# Recognition of a gamma-glutamylcyclotransferase by a helical minibinder

Target, a Hyphomicrobiales gamma-glutamylcyclotransferase (possibly a single domain): MDAGLIAWFGYGSLVNRATIGWAYEGAWPARLSGWRRHWRPRPDMPGFPAALLTVSADPEAGCDGLLVLDRVENLPALDRREGRYHRRLVDRAALSGVEVLPATCPVYVYEAMDHLPVHRDPPRILRSYLDVVMKGFLDEHGPDGLERFLQETFRFDMPIHEDRAAPVYPRHVPASAEERDLFDRLTASIQVE

Starting binder, 63 residues: MDLFDFIVDNRPDVERLVARFREWERDGSPENERRFLEILDRIQAKYGKDIADLLEDWLRSFF

This is the structural model for those sequences.
Amino acid sequence: MDAGLIAWFGYGSLVNRATIGWAYEGAWPARLSGWRRHWRPRPDMPGFPAALLTVSADPEAGCDGLLVLDRVENLPALDRREGRYHRRLVDRAALSGVEVLPATCPVYVYEAMDHLPVHRDPPRILRSYLDVVMKGFLDEHGPDGLERFLQETFRFDMPIHEDRAAPVYPRHVPASAEERDLFDRLTASIQVE
Amino acid sequence: MDLFDFIVDNRPDVERLVARFREWERDGSPENERRFLEILDRIQAKYGKDIADLLEDWLRSFF
């Protein structure tokens, strides 16, 4: 039944399986070559612009993530979730572990639609969003992979909005106290201010 | 208006809105779409069009 199957590569919140709201066929930690993960501002959120994760094509770059085998019937749900992102076809040769997929299975990644921001205030990374992403990388790639996420992700110079006590991110999943301490220590070490 | 302060200050209404949005996100049937739009209409009736528009933009902007 390979004709009904597709795959996609998550690099942000989608690395955290708890954020995926439907049944998929399988998921594995993986790496995508030729794409650079980075924070970007979101200029269209008045009063408090948040930063979001995206990727851009860059032949010198790569990023860790989650490779998900899914049914074509679930693409509309993923498209609705990624409503401000373009669905991009990925060269299968760019993926580690692609041989676990059916040979004809297309692979997608979601790249944020471009914006030319006009901000009165600088964008901030929501802690409630960052916690979800970092927990996903810890769970899928281990502590070393979590450190690679921080090292590989460009534009981590944006300040963090501390919203754990009252999370703003709609898909927030709480982390343990031990996990939160780890995340805080690691992010402090990369945010030279 | 600080949208994030509004979200924190009005959490029960916002959580109901988020729940309906996520149901529609997972299953885009016309029934789920109607339910999401109905709760947006209730938000608009209670808080005004500007707030309802800001909340919809907020929900559709996060992934």

The site was built largely from target loops. M45, F48, L126, V168 and P170 offered nonpolar surfaces, while R42, R80, R81, R84 and R171 supplied positive charge. The binder initially rested F4 and W58 on the nonpolar region and placed its terminal F63 against target E82 and Y85.

All structures and binding outcomes here are predictions, with no experiment behind them. Each variant was made from, and compared with, the best design up to that point, called the template.

## 1. Positions 4 and 28

According to the structural model, F to R at position 4, with G to S at position 28, decreased binding. Binder F4 had lain against target F48, L126 and V168. Arginine kept F48 and V168 but exchanged L126 for H161, and its charge probably suited this greasy patch poorly. Binder R11 also lost its hydrogen bonds to the target backbone, while position 28 remained peripheral. The template was kept.

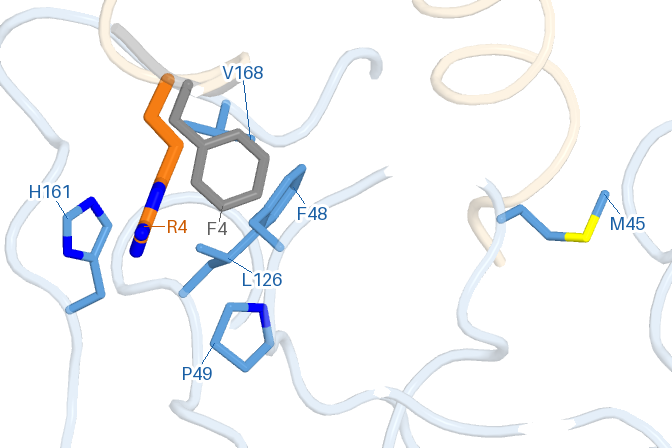
F to R at position 4 near target F48, L126 and V168, with the old side chain gray, the new one orange and target residues blue. The close-ups each come from a single predicted structure, whose polar contacts are dashed; only those that persist from model to model count as bonds in the text.

## 2. Positions 25 and 58

When E to Q at position 25 was combined with W to V at position 58, predicted binding went down sharply. No reliable complex emerged, and the variant was dropped. Binder E25 had formed a salt bridge with target R171, and binder W58 had covered target M45, V168 and P170. Glutamine lacks the charge and valine the breadth, so either mutation could have been responsible.

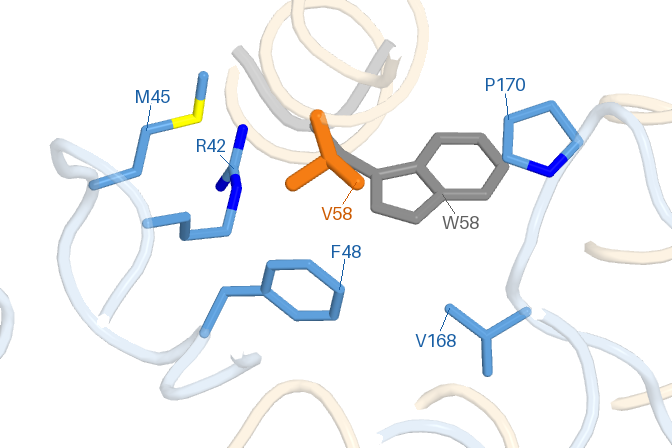
W to V at position 58, with target M45, F48, V168 and P170.

## 3. Positions 61 and 63

With S to G at position 61 and F to H at position 63, the modelled interaction was favoured. Histidine preserved the phenylalanine's packing on target E82 and Y85 and added a hydrogen bond to E82, plausibly because its ring can both pack and donate a hydrogen bond. Glycine gave up the serine's bond to target R42 but may have eased the backbone into the site. This variant became the template.

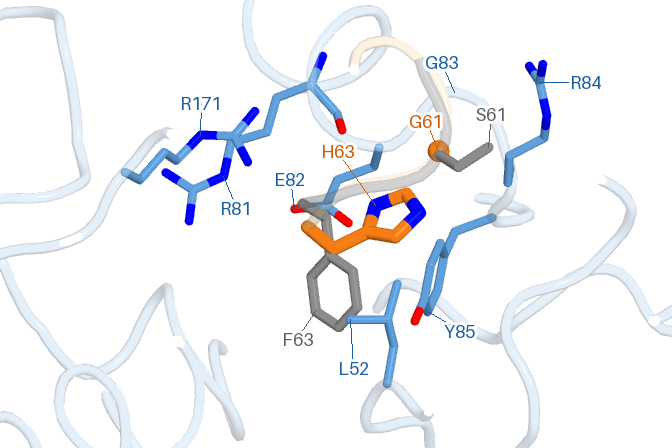
F to H at position 63 and S to G at position 61, with target E82, R84 and Y85.

## 4. Positions 7, 8, 57 and 61

I to V at position 7, V to T at position 8, D to R at position 57 and G to T at position 61 gave a worse predicted binder. Binder R57 lacked the aspartate's backbone bond to target R42 and brought positive charge near target R84, a likely repulsion. Binder T61 bonded to R42, and binder V7 and T8 packed on target V168 and A166, respectively. None of the mutations was retained.

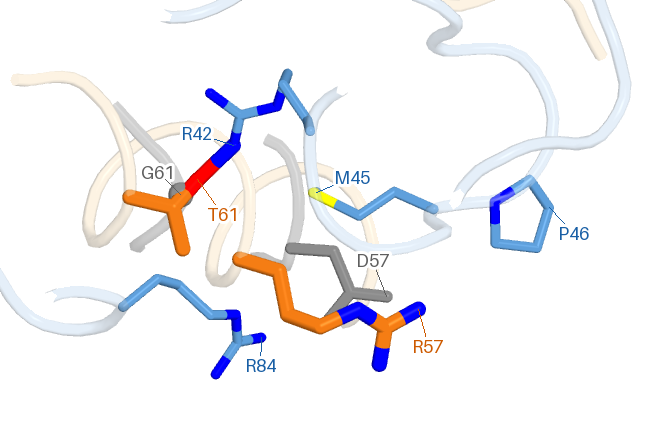
D to R at position 57 and G to T at position 61, with target R42, M45 and R84.

## 5. Positions 4 and 27

In the model, F to T at position 4, with D to Y at position 27, decreased binding. Threonine made a hydrogen bond to target H161 but surrendered the ring's broad packing, including that on target F48, L126 and V168. One polar bond was probably poor compensation for so much nonpolar surface. Position 27 only grazed target R80 with either residue. The template stood.

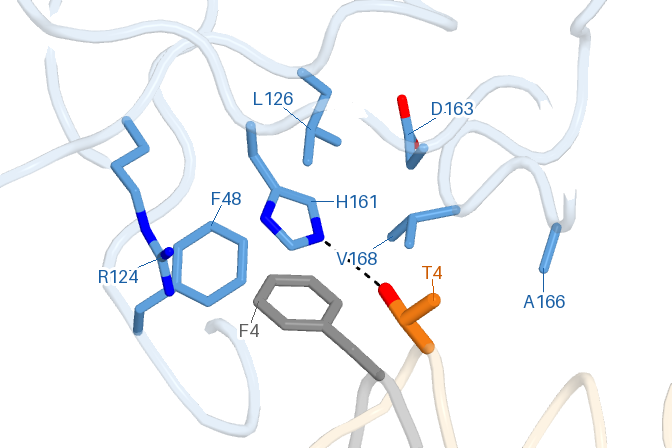
F to T at position 4, with target F48, L126, H161 and V168.

## 6. Positions 8 and 61

After V to L at position 8 and G to S at position 61, computed binding went down. Leucine packed on target A166 as valine had, but binder R11 lost its bonds to the backbone of target A166 and P167. Serine recovered its hydrogen bond to target R42 without rescuing the variant. The larger leucine may have displaced its neighbours, or glycine may simply have fitted better. Both mutations were discarded.

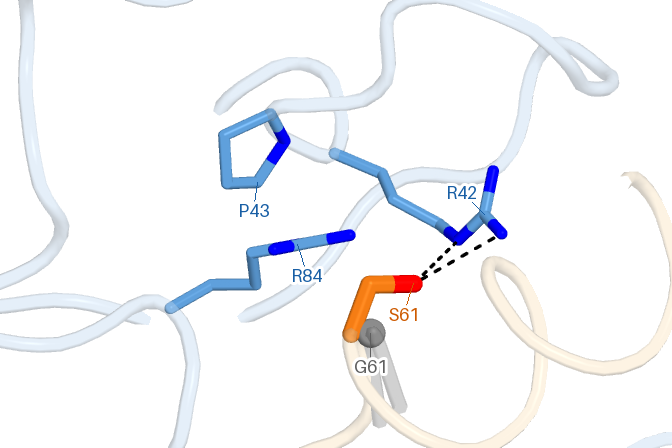
G to S at position 61, with target R42, P43 and R84.

## 7. Positions 4 and 54

With F to Y at position 4 and L to I at position 54, the predicted interaction was essentially unaffected. Tyrosine left target F48 and L126 and lay against target D163, A166 and V168, perhaps because its hydroxyl preferred more polar surroundings. Position 54 stayed at the margin. Alternative packing apparently offset what was lost, and the template was unchanged.

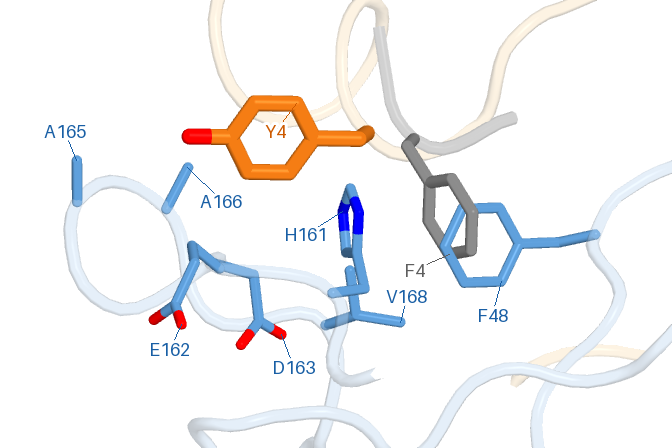
F to Y at position 4, with target F48, D163, A166 and V168.

## 8. Positions 5 and 60

D to K at position 5 and R to T at position 60 made a far better predicted binder. Binder R60 had only brushed target R84. Threonine packed on target R80 and R81, and its backbone bonded to target R42. Removing a long, positive side chain from among these arginines probably allowed a closer approach. Position 5 had no persistent target contact either way, although an indirect contribution remained possible. Both mutations entered the template.

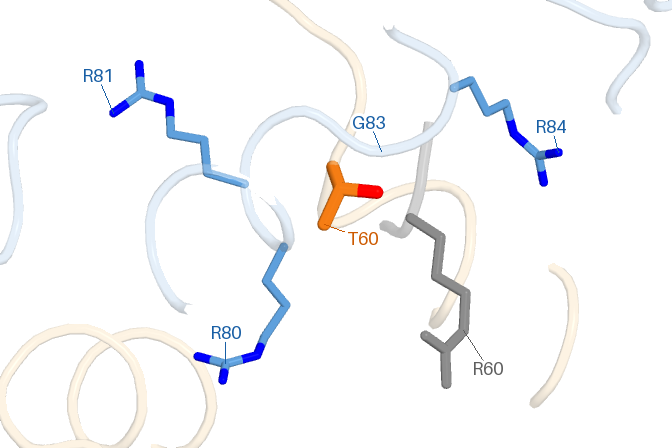
R to T at position 60, with target R80, R81 and R84.

## 9. Positions 1, 57, 61 and 62

According to the model, M to I at position 1, D to W at position 57, G to Y at position 61 and F to M at position 62 greatly decreased binding. Binder M62 lost the phenylalanine's contacts with target R42, A50, L126 and Y129, suggesting that this pocket preferred a ring. Binder Y61 lacked glycine's backbone bond to target R81, and binder W57 could not maintain the aspartate's salt bridge with target R84. Position 1 remained marginal. The template was kept.

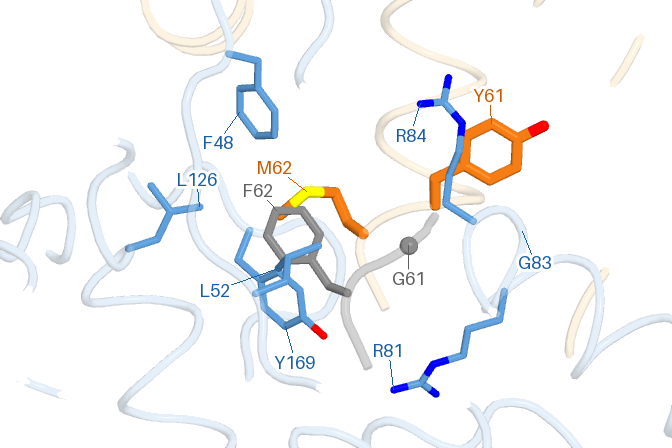
F to M at position 62 and G to Y at position 61, with target F48, R81, L126 and Y169.

## 10. Positions 4, 7, 8 and 25

When F to D at position 4, I to S at position 7, V to P at position 8 and E to R at position 25 were introduced, predicted binding fell steeply. The complex could not be placed with confidence, and the variant was abandoned. The first three mutations altered the hydrophobic face that had met target F48, A166 and V168, and proline may also have broken its helix. The fourth reversed the charge that had paired with target R171.

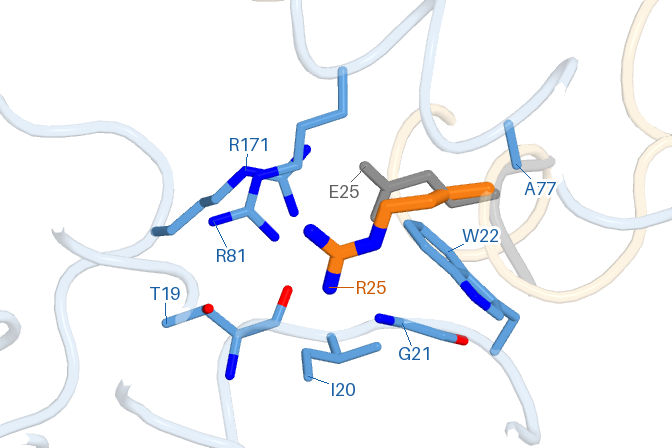
E to R at position 25, superimposed on the template's pose, with target W22, R81 and R171.

## 11. Positions 4, 11, 57 and 58

With F to W at position 4, R to W at position 11, D to Q at position 57 and W to Q at position 58, the computed interaction was strongly disfavoured. No dependable pose was found, so the causes could only be inferred. The mutations removed binder R11, which had bonded to target P167, and the charge of binder D57, which had paired with target R84. They also removed binder W58, which had packed on target M45, F48 and P170 and bonded to the backbone of V168. The template remained.

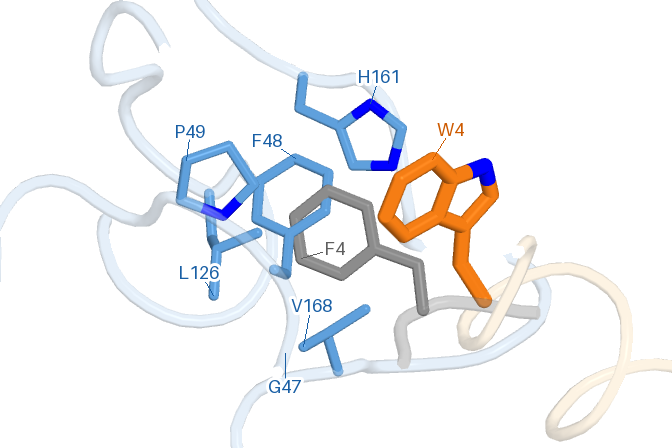
F to W at position 4, with target F48, P49, L126 and V168.

## 12. Positions 50 and 57

D to E at position 50 and D to Y at position 57 produced no appreciable change in predicted binding. Tyrosine forfeited the salt bridge with target R84 but packed on target P43, M45 and R84, and kept the backbone bond to R42. Packing thus seemed able to replace the charge pair. Position 50 made no lasting target contact. Neither mutation was adopted here.

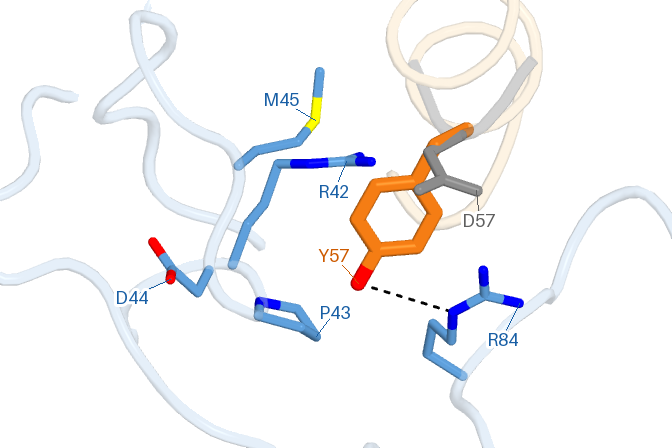
D to Y at position 57, with target R42, P43, M45 and R84.

## 13. Positions 21 and 26

In the structural model, F to W at position 21, with R to K at position 26, left binding about the same. The phenylalanine had skimmed target R171, whereas tryptophan packed on target R80. Lysine, like the arginine, scarcely reached target G21. The new packing may have been offset by losses elsewhere, including that of binder T60 on target R81. The template stood.

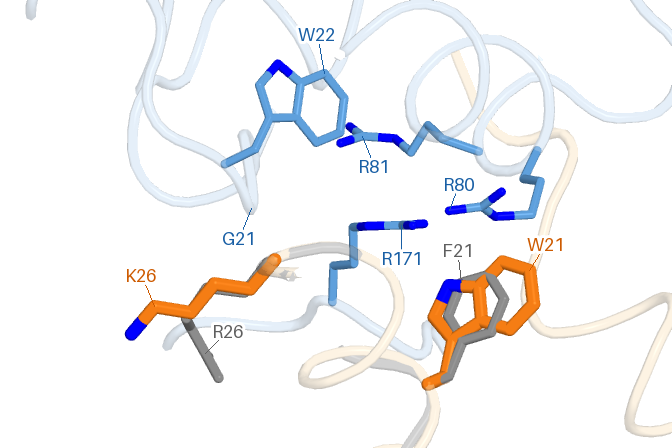
F to W at position 21 and R to K at position 26, with target G21, R80 and R171.

## 14. Positions 2, 4, 57 and 62

After D to N at position 2, F to M at position 4, D to Y at position 57 and F to W at position 62, predicted binding went up. Binder W62 met the same residues as the phenylalanine, including target F48, L126, Y129 and Y169, and its larger ring may have filled the pocket more fully. Binder M4 kept most of the former nonpolar packing, binder Y57 lay on target M45 and R84, and position 2 stayed peripheral. The contacts did not single out a cause. All four mutations entered the template.

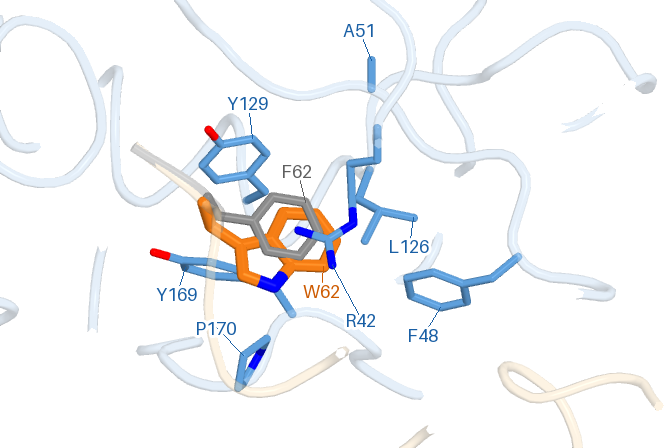
F to W at position 62, with target F48, L126, Y129 and Y169.

## 15. Positions 3, 4, 7 and 24

With L to G at position 3, M to V at position 4, I to V at position 7 and W to Y at position 24, the modelled interaction was disfavoured. Binder G3 lost the leucine's packing on target M45 and F48, and binder V4 fell short of target P49 and H161. Binder W58 and W62 also parted from F48. Thinner hydrophobic cover probably outweighed a new hydrogen bond from binder Y24 to target R80. The variant was set aside.

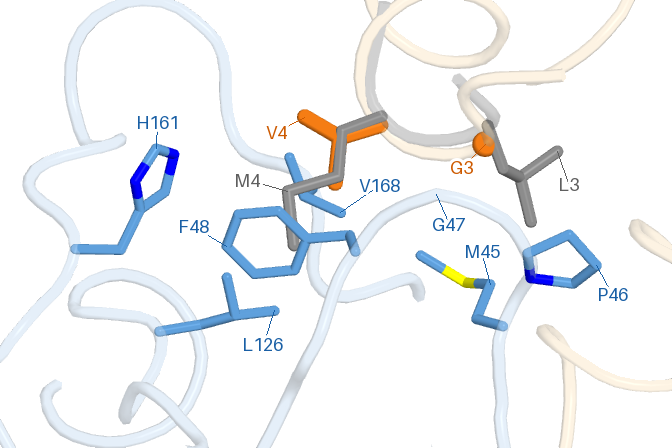
M to V at position 4 and L to G at position 3, with target M45, F48, H161 and V168.

## 16. Positions 3, 18, 60 and 63

L to F at position 3, V to I at position 18, T to D at position 60 and H to N at position 63 yielded a worse predicted binder. Binder F3 and I18 both packed on the target. Binder D60 gained a salt bridge with target R171 but lost the threonine's bonds to R42 and its side-chain bond to R84. Binder N63 added hydrogen bonds but left target L14. The contacts did not clearly explain the decline, although burying more polar groups may have been costly. The template was kept.

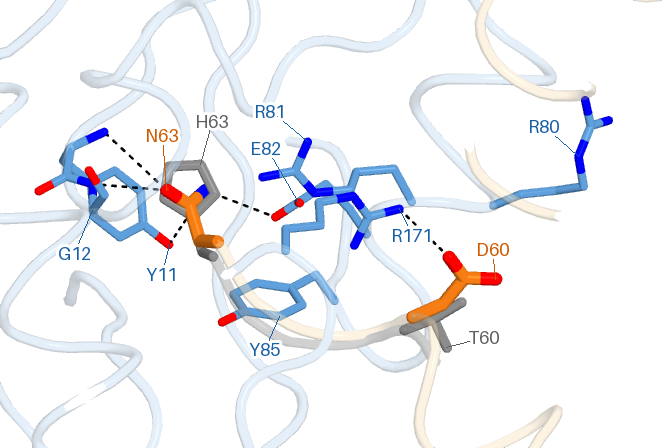
H to N at position 63 and T to D at position 60, with target Y11, E82, Y85 and R171.

## 17. Positions 7, 57, 61 and 63

According to the model, I to Y at position 7, Y to R at position 57, G to Q at position 61 and H to F at position 63 greatly decreased binding. No trustworthy pose remained. Arginine would have faced target R84, glutamine may have crowded the backbone near target R81, and phenylalanine could not reproduce the histidine's side-chain bonds to target Y11 and E82. Tyrosine added bulk near target V168. Nothing was carried forward.

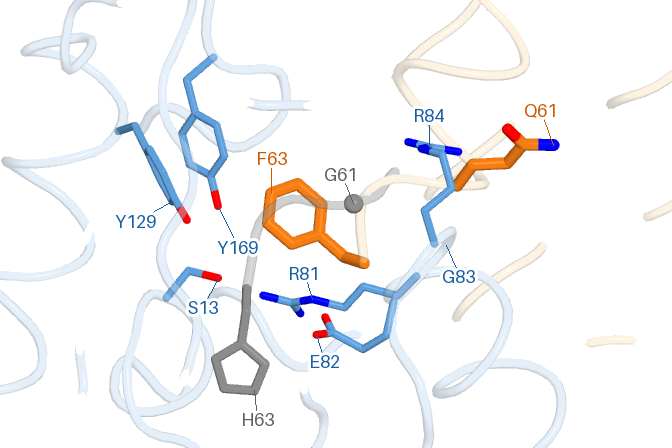
H to F at position 63 and G to Q at position 61, superimposed on the template's pose, with target S13, R81 and E82.

## What the target favoured

Variant 14, which inherited the mutations of variants 3 and 8, was the best design. It had a confidently modelled interface and was predicted to bind far better than the starting binder.

Final binder: MNLMKFIVDNRPDVERLVARFREWERDGSPENERRFLEILDRIQAKYGKDIADLLEYWLTGWH

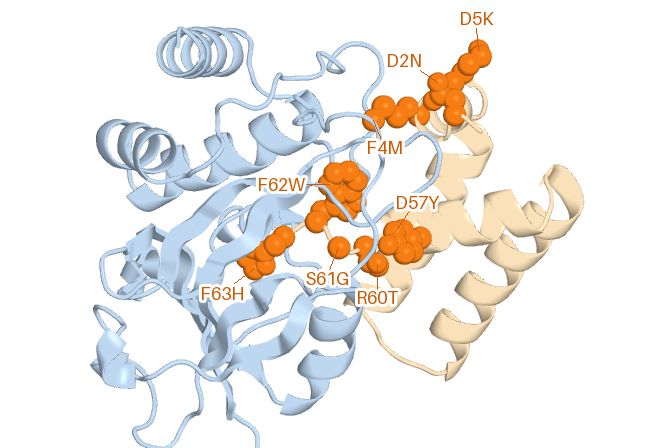
The final complex, with the target pale blue, the binder pale orange and side chains that differ from the start shown as orange spheres.

Because mutations came in groups, individual preferences were inferred. The predictions favoured a close-fitting binder C-terminus: a small, neutral threonine at position 60 among the target arginines, glycine at 61, a large aromatic ring at 62, and histidine at 63 to pack and hydrogen-bond beside target E82.

They also favoured substantial hydrophobic side chains at binder positions 3, 4 and 58, covering target M45, F48, V168 and P170. Position 57 accepted either aspartate or tyrosine beside target R84, and the best design retained binder E25 opposite target R171 and binder R11 against the target backbone.

The predictions argued against positive charge at binder positions 25, 57 and 60, any of the side chains tried in place of glycine 61, and small or charged residues at positions 4 and 58. Extra hydrogen bonds did not reliably compensate for lost packing.